The target is an anti-sigma factor antagonist from Microbispora.

Target sequence: MVALMKDLRVTTNLHPPFTIITVTGELDAASQHLVREAAETPLTRPDVRLLFDLTHLDFIDSSGMDVILDCYSRLDQAGRVAVCGLSAHQQRLFDLMGITGRIPTYPTLQDALTYGAEP

Starting binder sequence: SSEKLKEAKEIAEEIIKELEKLSGKSKEILEVAKKLFNEILKSENFEEELEEFKKYLKKLIKKLKKQQ

Backbone model:
């Protein structure tokens, strides 16, 4: 599934054990609904494991980070949401918002698939 | 501290001041921006990180202006 806006592209790919939501461009208050919409179907399954691939994310603010936190809250289990591909700047933002204490982050997609897939 | 650090601090402080004028209710955004600035100043790579911080703040301000 591909969702497009001028500044944001969202794709979803099933790569067991993950459903990977890939976000490209600028994730903010104007675009965050596209990510929420992409997550709706996966979130109907309580056993889903979401991986947000943010490797090509150009911008994120608190509205965008709230989307990821809301997905975490809806799944109500540790390890059901993970993030990969944050830049150094984005990693600091996630740290300061308190996200990394709840949601594991991996430097790359490959790291997430290798180390984040453990039961 | 270098002359680049002093210049970067002045630019970042000016951008933060502009953010204060725009944010009305965006106290959380401002607090995160201030904390991020202080963390970057402690980094071994502070010059490179300050450049990314400036880019981020300028874009954030541009987006907030569009929302108003």

All structures and binding effects described here were predicted by computation, and none was measured in the lab.

The first design made the swap Val32Arg in the binder's second helix, and it came out behind in the prediction. Valine had lightly brushed the target's Leu93, Leu96 and Met97, whereas the arginine variant could not be placed reliably on the target. A long, charged side chain probably suited that greasy patch poorly. The starting binder remained the parent sequence.

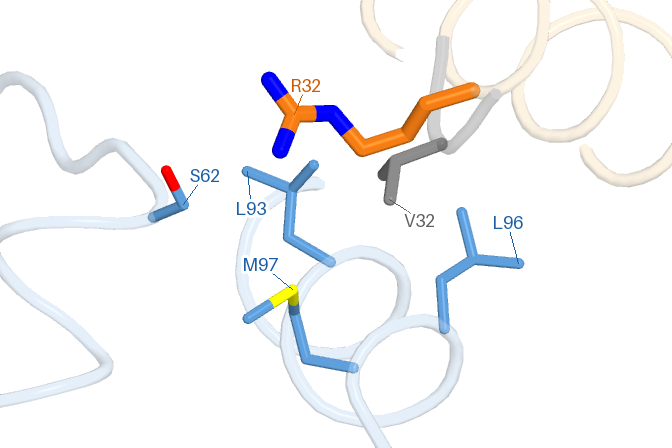
Val32Arg beside the target's Ser62, Leu93, Leu96 and Met97, with the old side chain in gray, the new one in orange and target residues in blue. Only one of the repeated predictions is pictured each time, with dashes for its possible hydrogen bonds; the text counts only contacts that most of the models share.

Glu28Thr + Leu36Asn + Ser43Glu + Lys59Leu was predicted to be strongly deleterious and was dropped. In the parent sequence, Leu36 lay against the target's Arg92, Leu93 and Leu96, Glu28 rested on its Met97, and Lys59 formed a salt bridge with its Glu26. No dependable complex emerged after the swaps. Losing either the nonpolar packing or the charge pair could have hurt, but the effects could not be separated.

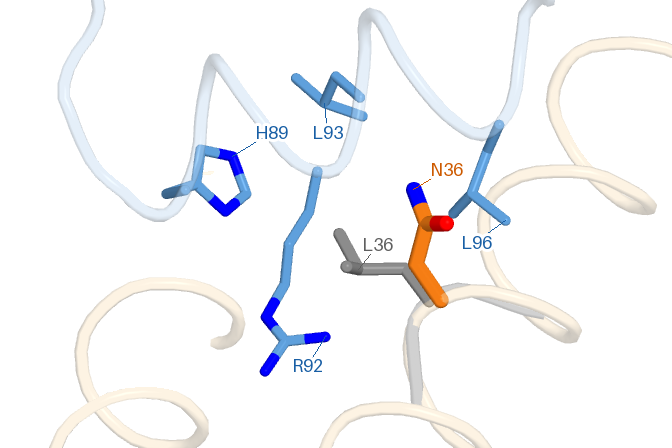
Leu36Asn, laid onto the earlier design's pose, with the target's His89, Arg92, Leu93 and Leu96.

Glu39Tyr + Leu60Phe fell far behind in the prediction. The binder's Glu39 had paired with the target's Arg92, and its Leu60 had leaned on the target's Phe59. The aromatic replacements may have been too bulky, though the variant gave no trustworthy structure in which to check.

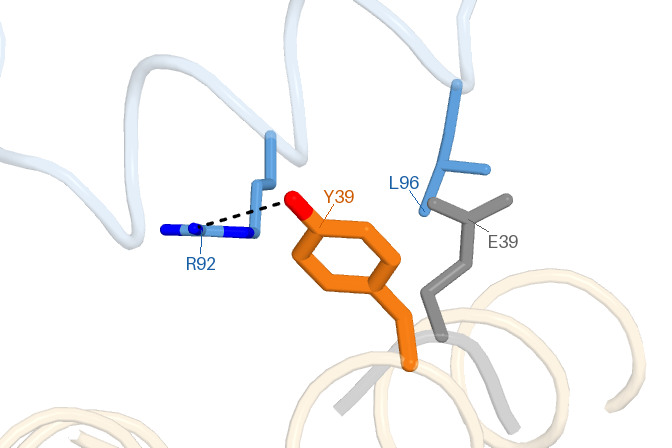
Glu39Tyr next to the target's Arg92 and Leu96.

Leu36Tyr was predicted to be neutral, so the parent sequence stayed as it was. Tyrosine kept leucine's contacts with the target's Arg92, Leu93 and Leu96, and added packing and a hydrogen bond to its His89. The site evidently had room for a ring, but the extra contacts brought no computed gain here.

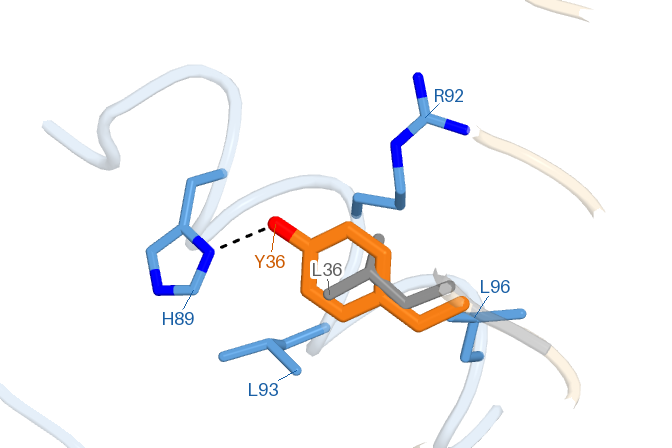
Leu36Tyr among the target's His89, Arg92, Leu93 and Leu96.

With Glu49Leu, in the binder's third helix, the prediction was strongly deleterious. The glutamate had formed a salt bridge with the target's Arg92, and with leucine there the binder found no clear docking position. This single swap suggested that the charge pair was an anchor.

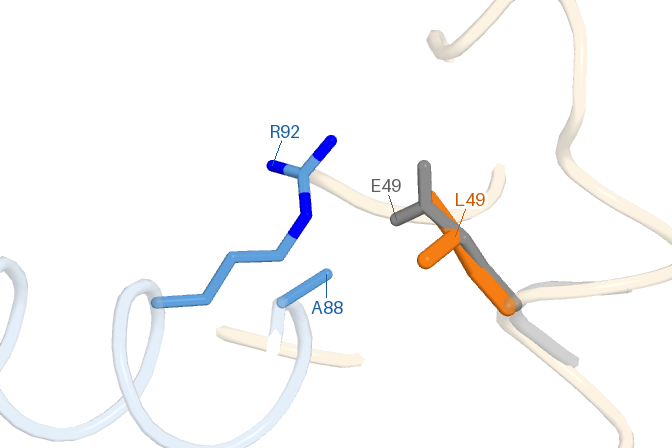
Glu49Leu, superimposed on the earlier design's pose, near the target's Ala88 and Arg92.

Val32Leu + Leu36Phe + Glu39Lys + Tyr56Glu came out far behind in the prediction. The binder's Tyr56 had nestled against the target's Phe59, His89 and Leu93 and hydrogen-bonded to the backbone of its Ile60. Putting a charge in that spot was a plausible cause, as was reversing the binder's charge at position 39 near the target's Arg92. With several swaps and no reliable complex, none could be singled out.

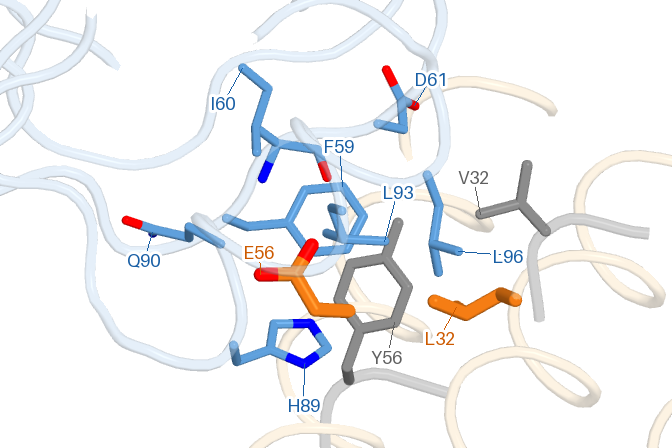
Tyr56Glu and Val32Leu with target residues including Phe59, Ile60, His89, Leu93 and Leu96.

The design carrying Ile29Glu + Lys35Leu + Glu49Ala + Lys59Tyr was predicted to be highly deleterious. It removed the side chains that had bridged to the target's Arg92 and Glu26, and its placement became uncertain. The loss of binder Glu49 was a natural suspect, given the earlier result with leucine there.

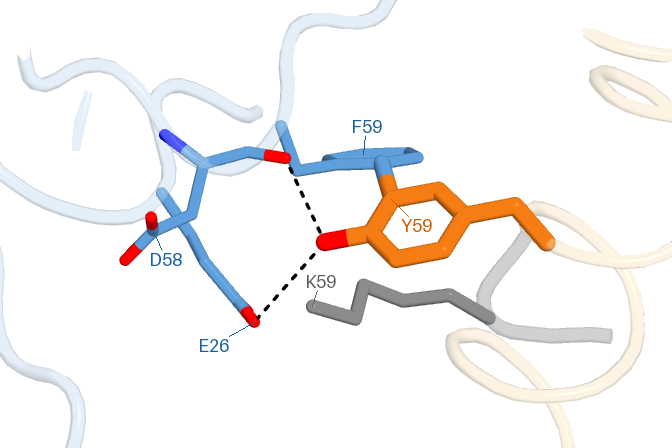
Lys59Tyr beside the target's Glu26, Asp58 and Phe59.

Glu49Arg landed far behind the parent sequence in the prediction. It replaced the acidic partner of the target's Arg92 with another positive charge, and no convincing complex formed. Repulsion may have contributed, but the lost salt bridge was the explanation common to leucine, alanine and arginine at this position.

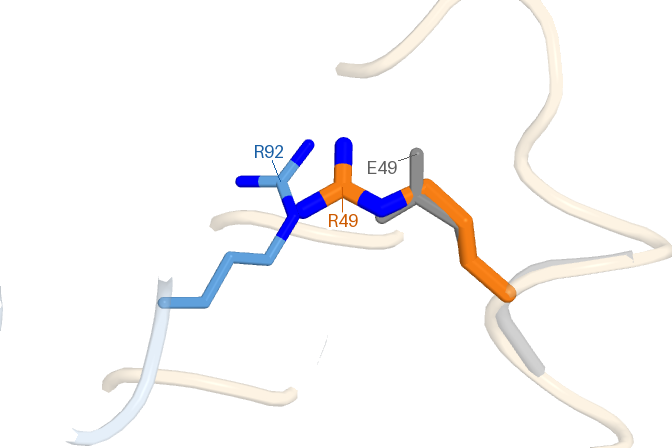
Glu49Arg, overlaid on the earlier design's pose, with the target's Arg92.

For Glu39Ala, the prediction was neutral, and the swap was not adopted. Alanine gave up the salt bridge to the target's Arg92 and the packing against its Leu96, keeping only a glancing contact with the arginine. The binder's Glu39 thus seemed dispensable where Glu49 did not, although both paired with the same target residue.

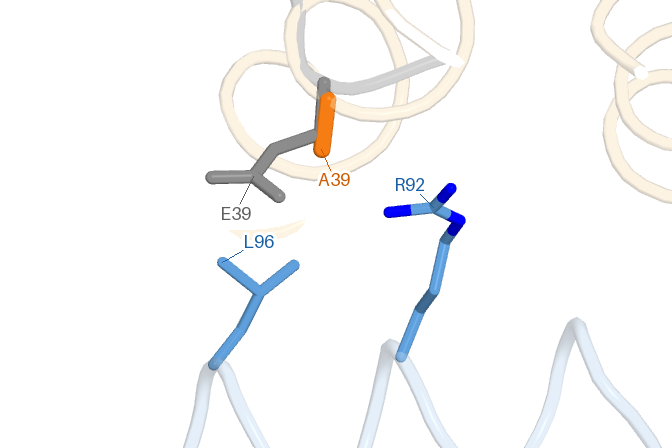
Glu39Ala near the target's Arg92 and Leu96.

Lys63Leu was predicted to be severely deleterious. This lysine on the third helix had formed salt bridges with the target's Glu26 and Asp28 while lying against its Phe59. Leucine offered nothing to those acidic loop residues, which likely explained why the variant had no well-defined binding mode.

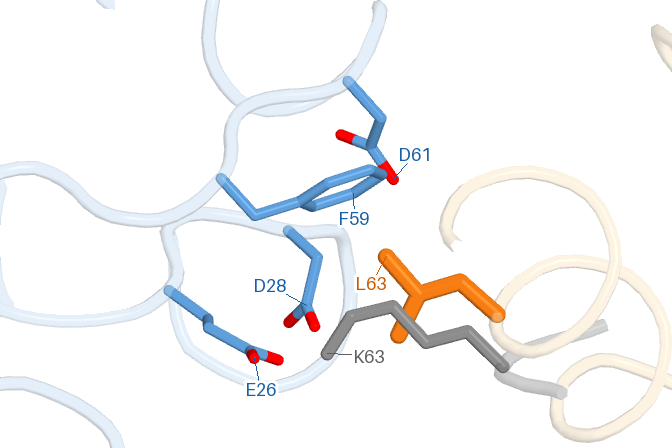
Lys63Leu with the target's Glu26, Asp28, Phe59 and Asp61.

Glu39Asp + Ile40Val came out about level in the prediction, leaving the parent sequence unchanged. The shorter aspartate still reached the target's Arg92 but no longer rested on its Leu96. Binder position 40 only grazed that arginine with either side chain.

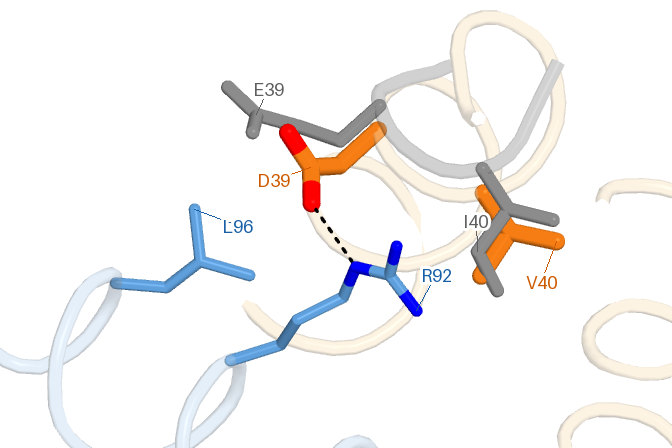
Glu39Asp and Ile40Val beside the target's Arg92 and Leu96.

Ile29Glu was predicted to be beneficial, and this design became the parent sequence. Isoleucine had scarcely reached the target's Ser62, while glutamate hydrogen-bonded to both its side chain and its backbone. Those bonds apparently outweighed the nearby negative charge of the target's Asp61. Elsewhere, the binder's Ser43 gained a hydrogen bond to the target's Arg92 and Glu49 gained packing against it, while binder Glu39 lost its salt bridge and Tyr56 its backbone hydrogen bond.

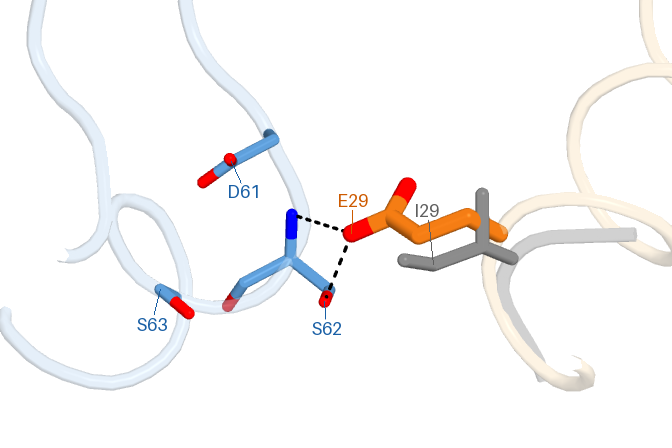
Ile29Glu next to the target's Asp61, Ser62 and Ser63.

Val32Leu + Glu39Ala came out ahead in the prediction, and both swaps were carried forward. Leucine settled against the target's Leu93, Leu96 and Met97, which valine had only skimmed. Binder position 39 made little contact before or after. Better filling of the hydrophobic patch was therefore the likelier cause, although Val32Leu was never tried alone.

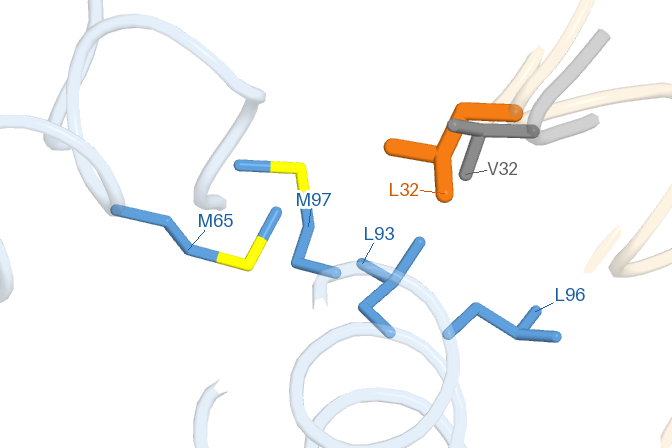
Val32Leu among the target's Met65, Leu93, Leu96 and Met97.

Ala12Gly + Leu36Tyr was predicted to be beneficial and entered the parent sequence. Tyrosine again added packing and a hydrogen bond to the target's His89, while the binder's Glu49 lost its packing against the target's Arg92. Position 12, in the binder's first helix, had no lasting contact with the target. Since Leu36Tyr had been neutral earlier, the contacts did not settle whether the gain reflected the changed background or the glycine.

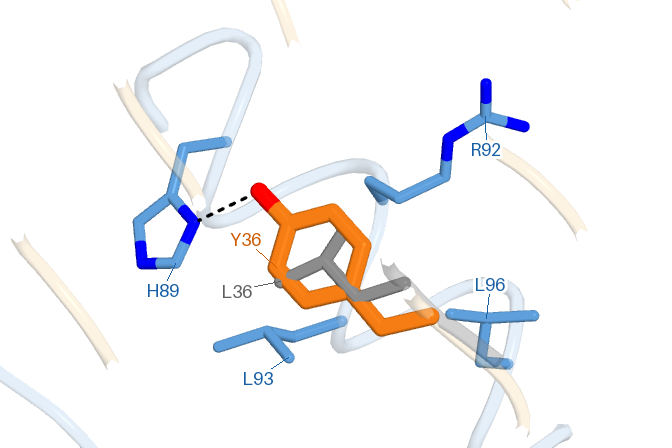
Leu36Tyr with the target's His89, Arg92, Leu93 and Leu96.

Glu29Ile + Tyr36Leu finished far behind in the prediction and was discarded. Restoring these starting residues removed the hydrogen bonds to the target's Ser62 and His89. The binder's Tyr56 regained its backbone hydrogen bond and Glu49 its packing, but that evidently did not compensate. The result supported Glu29 and Tyr36 as a pair without showing the share of each.

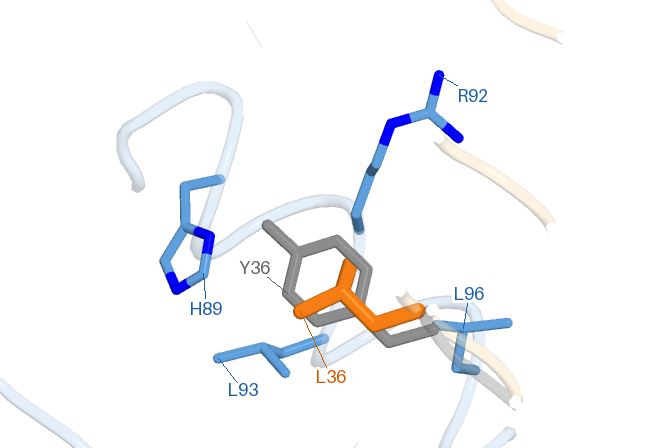
Tyr36Leu beside the target's His89, Arg92, Leu93 and Leu96.

Ala39Lys + Leu60Met was predicted to be deleterious and was not kept. Lysine lay against the target's Leu96, and methionine met its Phe59 as leucine had, so the contacts gave no clear explanation. A positive charge near the target's Arg92, or the greater flexibility of methionine, might have been responsible.

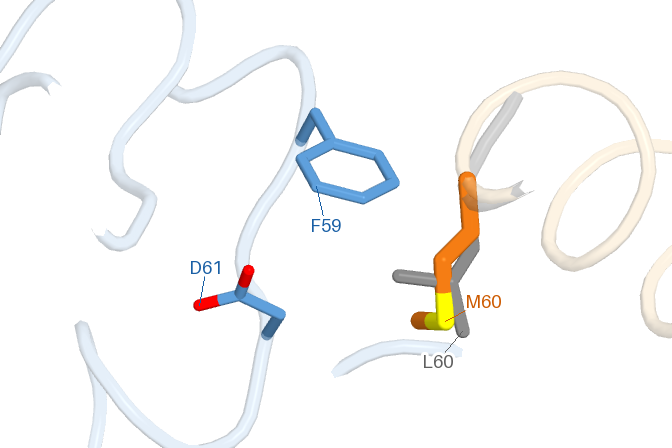
Leu60Met near the target's Phe59 and Asp61.

Ser26His + Glu28Lys + Lys54Ile + Gln67Met came out ahead in the prediction, and all four swaps were kept. The binder's Glu28 had been sitting near the like charge of the target's Asp66. Lysine formed a salt bridge there instead and rested against the target's Ser62 and Met97. Binder Met67 added contact with the target's Ala29, while His26 and Ile54 made no persistent contact. The charge reversal was an appealing explanation, but no design isolated it.

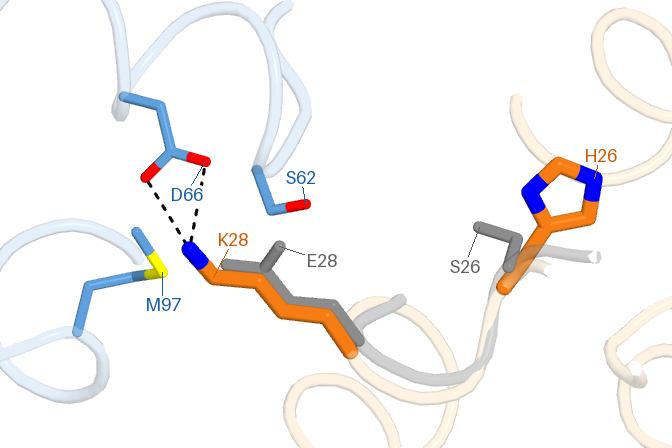
Glu28Lys and Ser26His with the target's Ser62, Asp66 and Met97.

That design was the best overall, far ahead of the starting binder in the prediction and with a confidently modelled interface. It carried Ala12Gly + Ser26His + Glu28Lys + Ile29Glu + Val32Leu + Leu36Tyr + Glu39Ala + Lys54Ile + Gln67Met.

Final binder sequence: SSEKLKEAKEIGEEIIKELEKLSGKHKKELELAKKYFNAILKSENFEEELEEFIKYLKKLIKKLKKMQ

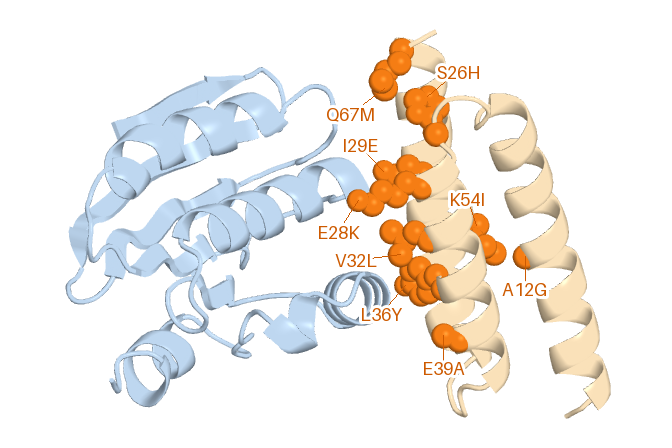
The whole final complex, with the target in pale blue, the binder in pale orange and side chains that differ from the start as orange spheres.

Taken together, the predictions favored a nonpolar center flanked by matched polar groups. On the binder's second helix, that meant leucine at 32 for the target's Leu93, Leu96 and Met97, and tyrosine at 36 reaching its His89. A hydrogen-bonding glutamate at 29 suited the target's Ser62, and lysine at 28 probably suited its Asp66.

On the binder's third helix, the clearest preferences were an acid at 49 for the target's Arg92 and a base at 63 for its Glu26 and Asp28. The best design also kept binder Tyr56, Lys59 and Leu60 around the target's Phe59 and placed Met67 on its Ala29, though these positions were only changed in combination.

The predictions argued against a positive charge at binder position 32 and against giving up the salt bridges at 49 or 63. Binder position 39 tolerated alanine or aspartate, while every design with lysine or tyrosine there fell behind, always alongside other swaps.